Side-chain edits in a minibinder for a diatom peptidase S9 domain

The target is the peptidase S9 prolyl oligopeptidase catalytic domain-containing protein from Bacillariophycidae.

Target sequence: MVALQAPVSDREGAMQQEGYTENIASAEKMVQDGKGQEMVPRSYFWAPITAKRFVDLFSIGGVDDYFSSDYTDDELAQRLQHVGTHPNLHTALVAFSGSDEYIPSHVDRKLLSKRLVDAMNTLCIKDGNNSKNVAELLYLESGNHNLSKGPTDAKIFVDRISEILNQIN

Starting binder sequence: GKPRVYIVLGGRFPNIRIEVVEINGKNYLVIIYRDEDGKEEVVKFEVDDDDVIVVSSSDSDDSFFKSDLLKLLS

Structure prediction before any mutation:
Amino acid sequence: MVALQAPVSDREGAMQQEGYTENIASAEKMVQDGKGQEMVPRSYFWAPITAKRFVDLFSIGGVDDYFSSDYTDDELAQRLQHVGTHPNLHTALVAFSGSDEYIPSHVDRKLLSKRLVDAMNTLCIKDGNNSKNVAELLYLESGNHNLSKGPTDAKIFVDRISEILNQIN
Amino acid sequence: GKPRVYIVLGGRFPNIRIEVVEINGKNYLVIIYRDEDGKEEVVKFEVDDDDVIVVSSSDSDDSFFKSDLLKLLS
């Protein structure tokens, strides 16, 4: 099984911060200049990161940008549909927090969470016979990013992991 | 075959801890979380050491590792 707890967009979060436009332009220039394997300044990210990796995560349309709300459903499917076709994956549990403090206020959190799971399951429904959805949504409406605020949010998440692990056997 | 388990936690300040421990020659996935009263709860599952990848960050914005897991599934 896979469990993704609070899969939020790094790019949409970073776009809310001062300096995003300058930082992404600088990292893109480094990649264009053949310096993609060189580190960006430490002010750009909490950990050491190469210019190429920074561009891949944080640029609009970046190849590692999996969770952004401003993609179309087809664009999300292109990025995520391989989850539903992975030969050894029984379940992908997507635990999404409705009160996540890192998600921009303009984002419809419940809709986005459904769009992500539907994107992962795009090929699971194709042709219909004995098709099973691989991705499962656990939506915690009052949950914060680390599941510390709701009185039972951590328990709900762990209980669902426990149930899935017992079903796989 | 035992299941392969990949768990990626969100949060710079994780409320949930996940460890692989050996008890009497068997490996267990151990999940530790705090309930509403602040009491630690512990859940454990027998696993193979090679079948469990746990990614947890205590000091980071965590989407970095989620993208790496999704690439691994490609």

All structures here are predicted, and every effect on binding is a judgment from a model's scoring of the interface, not a measurement.

1. The first variant, S74Q, changes the binder's last residue, a serine that grazes the target's H82. The modelled interaction is essentially unchanged. Glutamine rests more fully against H82, but contact at a presumably mobile chain end seems to be worth little. The starting design remains the running best.

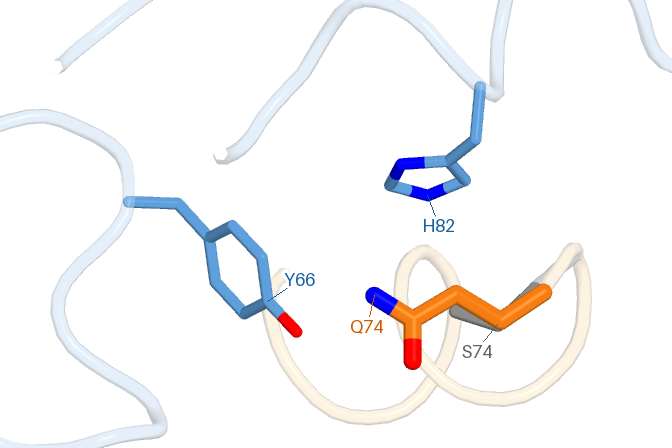
S74Q near target Y66 and H82, with the old side chain in gray, the new one in orange and target residues in blue. Each close-up shows one of several predicted models, with close polar atoms joined by dashes; the text goes by what most predictions agree on, which may be fewer bonds.

2. L73V shortens a leucine in the binder's helix that lies against target V2 and H86. The edit is predicted to be harmless, though not worth keeping. Valine gives up that packing and makes a backbone hydrogen bond to H86, while binder L70 gains contact with target L4. These small shifts may offset one another.

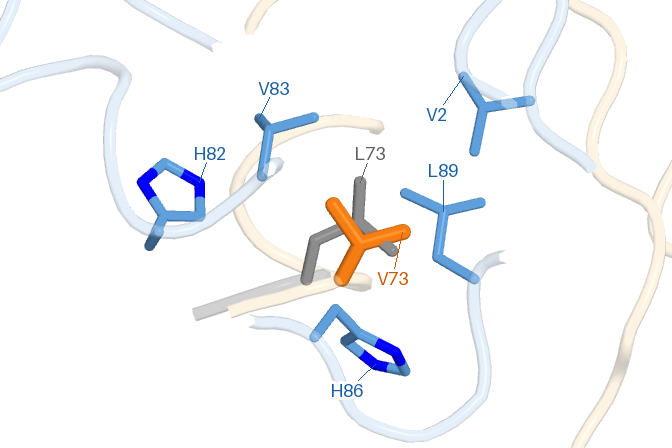
L73V among target V2, H82, V83, H86 and L89.

3. S60P places proline in a binder loop, where serine has no lasting contact with the target. By the score the two designs are level, so serine stays. Proline only skims target W46, A47 and P48, probably too lightly to matter.

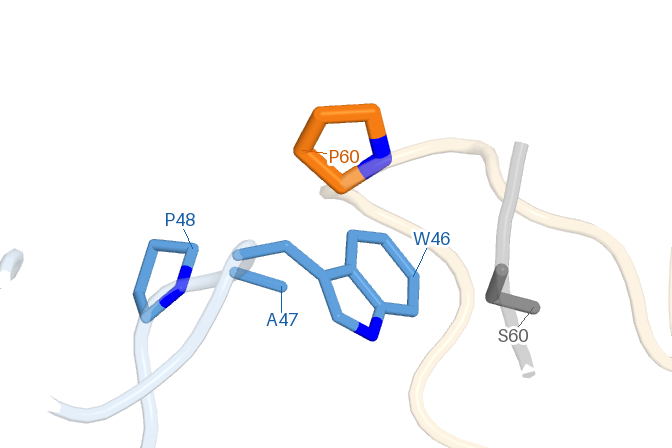
S60P near target W46, A47 and P48, with the old binder laid onto the new pose.

4. Y33L replaces a tyrosine on the binder's third strand that meets target A154, K155 and V158. Predicted binding holds steady, and the edit is set aside. Leucine reaches the same helical patch, which suggests that nonpolar bulk serves here without a ring or hydroxyl.

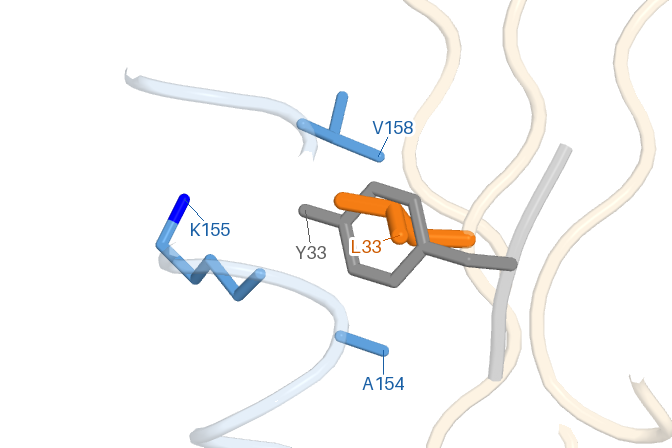
Y33L against target A154, K155 and V158.

5. Near the binder's N-terminus, P3S removes a proline that leans on target I168. The variant is neither a better nor a poorer predicted binder, and proline is retained. Serine keeps only a faint touch on I168, so this peripheral contact appears dispensable.

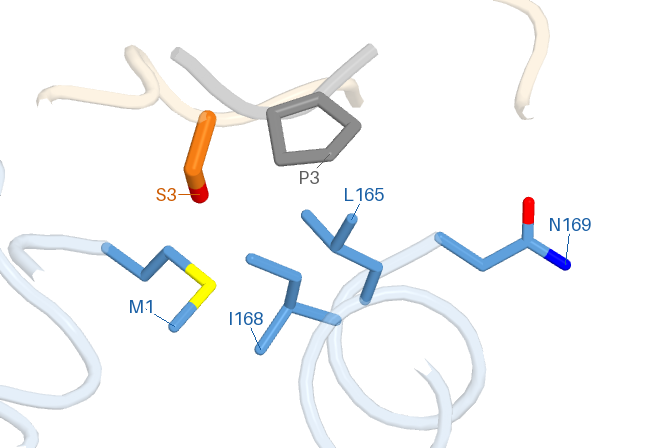
P3S near target M1, L165, I168 and N169.

6. L29R puts a long, charged side chain on the third strand, where leucine just brushes target L165. The edit is computed to be unfavorable and is dropped. Arginine finds no stable partner on the target. So little contact is lost that the cost may instead lie in fitting arginine into the binder's own fold.

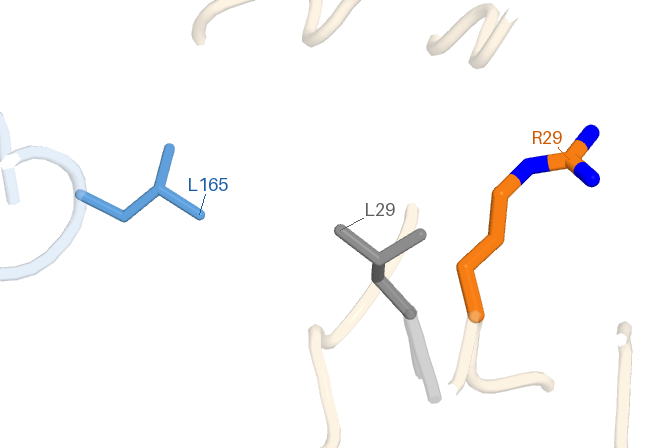
L29R beside target L165.

7. S60F returns to the loop serine that stays clear of the target, this time with an aromatic ring. The modelled interaction gets neither stronger nor weaker, and the running best stands. Phenylalanine does settle against target W46, but as with proline, reaching this surface brings no evident return.

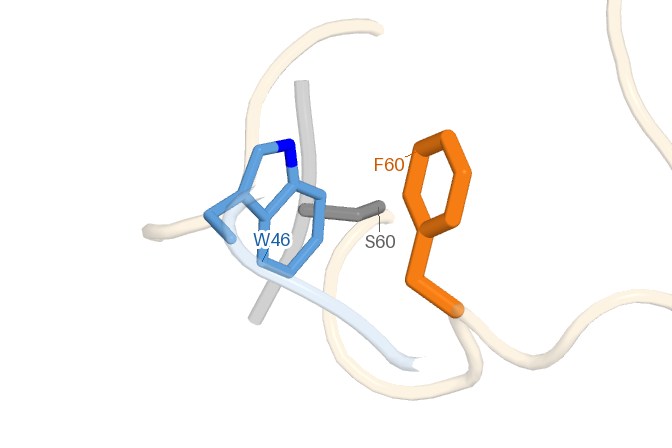
S60F beside target W46, with the old binder laid onto the new pose.

8. S63E adds a negative charge in the same loop, at another serine with no persistent target contact. The edit is computed to be neutral and is not adopted. The new residue hydrogen-bonds to target R53 through its backbone. No salt bridge appears, which may be why the charge adds nothing.

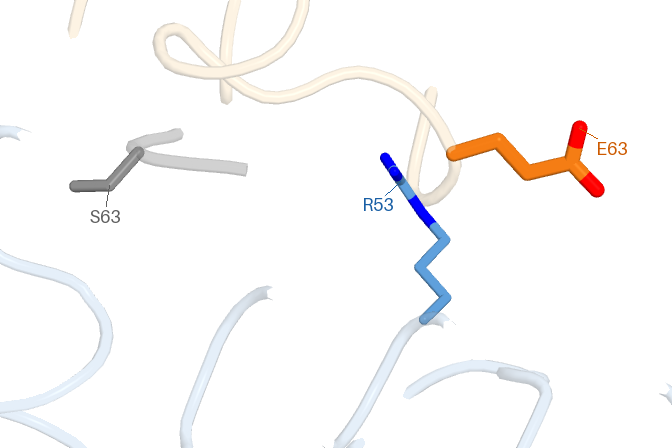
S63E near target R53, with the old binder laid onto the new pose.

9. F13N lies in the loop after the binder's first strand, where phenylalanine's link to the target is a backbone hydrogen bond to N146. The modelled interaction gets stronger, and this variant becomes the running best. Asparagine's side chain bonds to the backbone of target N146 and L147. Binder G10 and R12 gain backbone hydrogen bonds to target H145 and N146, and binder P14 meets target S148, although binder N15 loses its hold on target L147 and S148. A small amide probably suits this exposed main chain better than a ring that cannot donate such bonds.

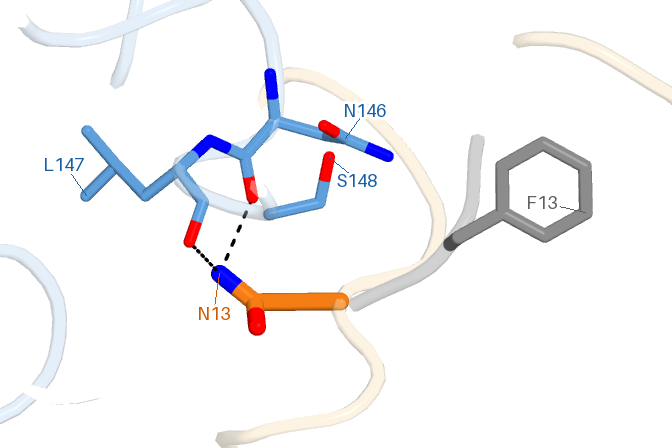
F13N near target N146, L147 and S148, with the old binder laid onto the new pose.

10. G11R introduces a side chain into that loop, at a glycine in light contact with target Q5 and N146. The result is a poorer predicted binder, and glycine is kept. Arginine reaches target W46 and makes a backbone hydrogen bond to N146, but binder G10 loses its bond to target H145. The loop may need backbone angles that glycine adopts most easily.

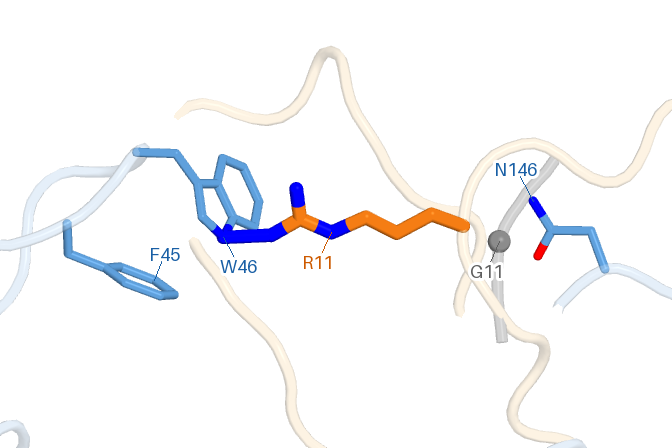
G11R near target F45, W46 and N146.

11. L73G strips the side chain from the helical leucine, which in the running best contacts target V2 and H86 and makes a backbone hydrogen bond to H86. This edit is predicted to be harmful and is discarded. Glycine is left only grazing H86. Since valine was tolerated without the leucine's packing, the likelier cause is a looser helix end and the loss of the hydrogen bond, which both leucine and valine can make.

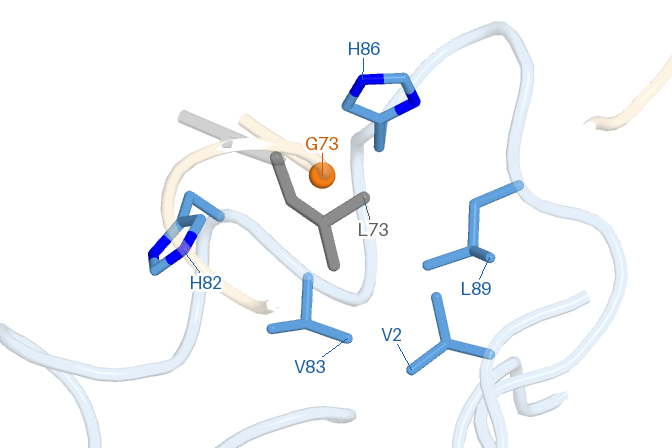
L73G among target V2, H82, V83, H86 and L89.

12. L29F tries a larger hydrophobic residue at the strand leucine that sits at the fringe of target L165. The variant is inferior by the score, so leucine stays. Phenylalanine makes fuller contact with L165, so the contacts do not explain the decline. Taken with arginine, it suggests that the binder has little room here for anything larger than leucine.

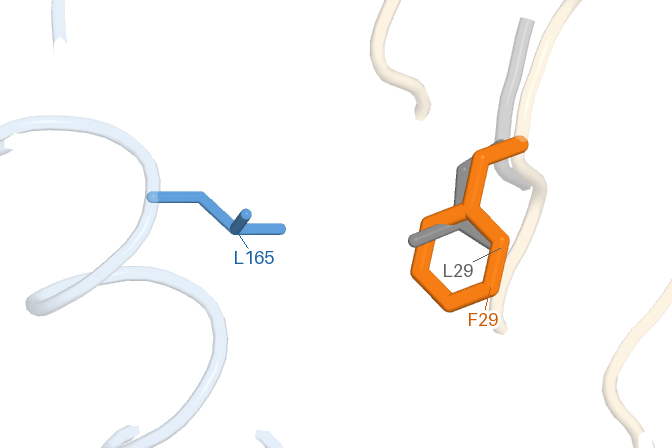
L29F beside target L165.

13. N15D puts a charge on a loop asparagine that now only skirts target L147, S148, G150, P151 and A154. The computed effect is negligible, and the edit is not carried forward. Aspartate makes no lasting target contact, and binder P14 slips off target S148. Asparagine was apparently contributing little that could be lost.

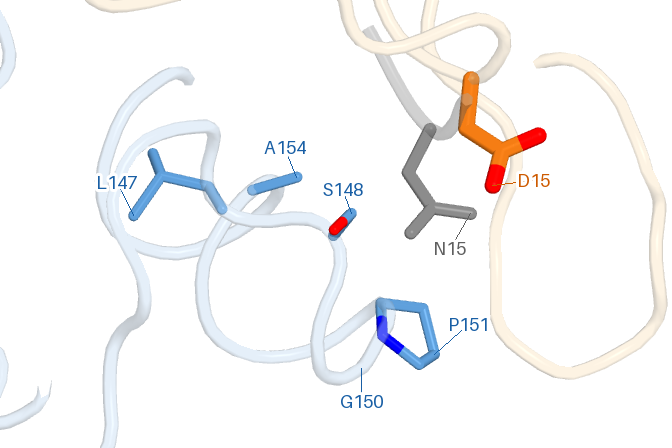
N15D near target L147, S148, G150, P151 and A154.

14. N15Y offers an aromatic ring in place of the same loosely engaged asparagine. The edit is computed to be favorable and joins F13N in the running best. Tyrosine lies across target S148, G150, P151 and A154, whose small or compact side chains plausibly leave a shelf for a flat ring. Other changes may contribute: binder G11 gains a backbone hydrogen bond to target N146, binder E41 forms a salt bridge with target K155, and binder Y33 shifts from target V158 to P151.

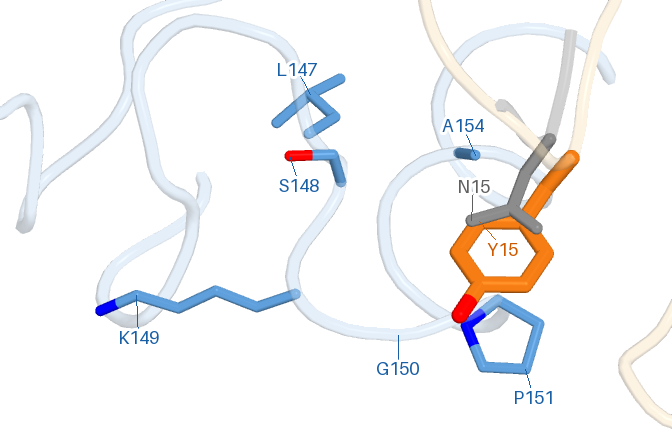
N15Y beside target S148, G150, P151 and A154.

15. Y15Q exchanges that tyrosine, which covers target S148, G150, P151 and A154, for a flexible amide. The modelled interaction gets weaker, and tyrosine is retained. Glutamine holds only S148, while binder G11 and N13 lose hydrogen bonds to target N146 and L147, respectively. The ring therefore seems both to cover the shelf and to steady the loop.

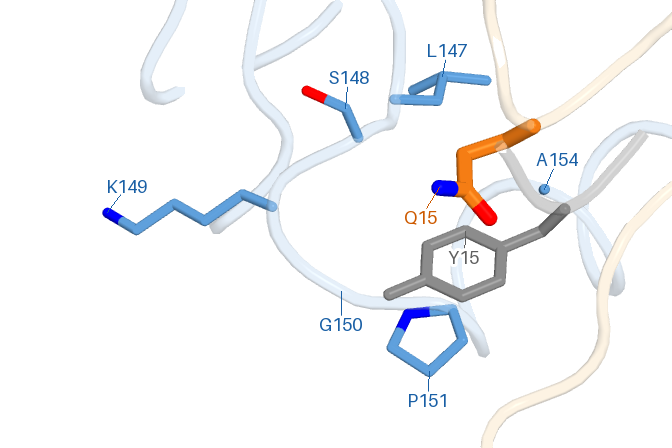
Y15Q near target S148, G150, P151 and A154.

16. I7V trims a methyl group from an isoleucine that contacts target A3 and I161. It sits on the binder's first strand, which pairs with the target's N-terminal strand. The variant is a poorer predicted binder and is not kept. Valine instead touches target V2 and bonds backbone to backbone with M1, while binder R4 loses its own bond to M1. The pairing appears to have slipped, suggesting that isoleucine's fit helps hold the strands in register.

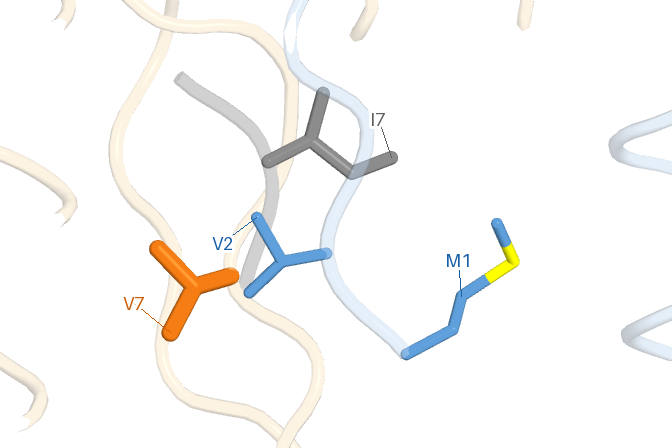
I7V near target M1 and V2, with the old binder laid onto the new pose.

17. D49P changes an aspartate in an acidic binder loop, with no regular contact with the target. The edit is predicted to be helpful and enters the running best. Proline does not engage the target either; elsewhere, binder V8 gains contact with target L4 and binder V5 loses target M1. These contacts do not account for the gain. Proline may stiffen the loop or ease crowding among its negative charges.

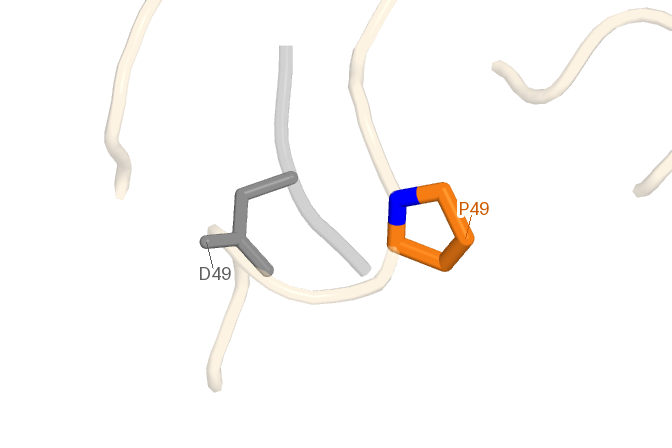
D49P, with the old binder laid onto the new pose and no target residue close enough to draw.

18. D62L makes a loop residue hydrophobic, replacing another aspartate that stands apart from the target. The variant ties with the running best by the score, and the edit is left out. Leucine also finds no partner, so its nonpolar surface presumably goes unused.

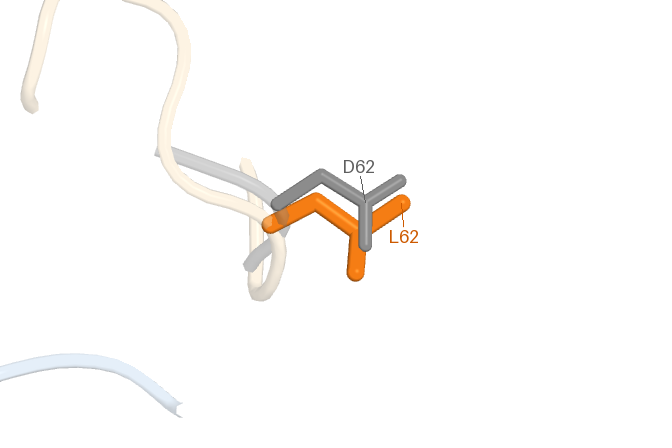
D62L, with no target residue close enough to draw.

The best design overall is variant 17, which carries F13N+N15Y+D49P. It is a far better predicted binder than the starting design, and its interface is modelled with confidence.

Final binder sequence: GKPRVYIVLGGRNPYIRIEVVEINGKNYLVIIYRDEDGKEEVVKFEVDPDDVIVVSSSDSDDSFFKSDLLKLLS

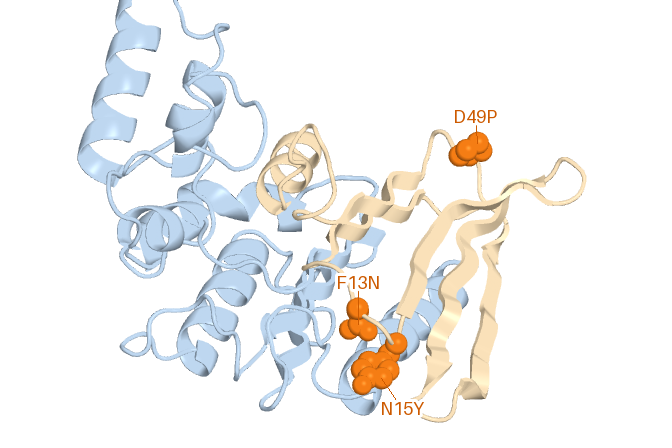
The whole final complex, with the target in pale blue, the binder in pale orange and the side chains that differ from the start as orange spheres.

The predictions favor a binder that pairs with the target's N-terminal strand, using the backbone of binder R4, Y6 and V8 against target M1, A3 and Q5, with isoleucine at position 7 fitted against target A3 and I161. In the following loop they favor glycine at 11, a small hydrogen-bonding amide at 13 for the backbone of target N146 and L147, and an aromatic ring at 15 over target S148, G150, P151 and A154. Position 33 accepts tyrosine or leucine, and proline is preferred at 49, away from the interface.

The modelled interface also rests on residues that were never varied. Binder L9, I16, I31 and F45 cover the target's C-terminal helix, and binder F65, L69 and L70 supply nonpolar contact on the other side of the paired strands. Binder E41, D68 and K71 form salt bridges with target K155, R53 and D64, respectively.

The predictions argue against shortening I7, enlarging L29, putting arginine at 11, trading the ring at 15 for a small or flexible polar group, and placing glycine at 73, where leucine or valine serves. Extra contact at positions 60, 63 and 74 brings no computed benefit.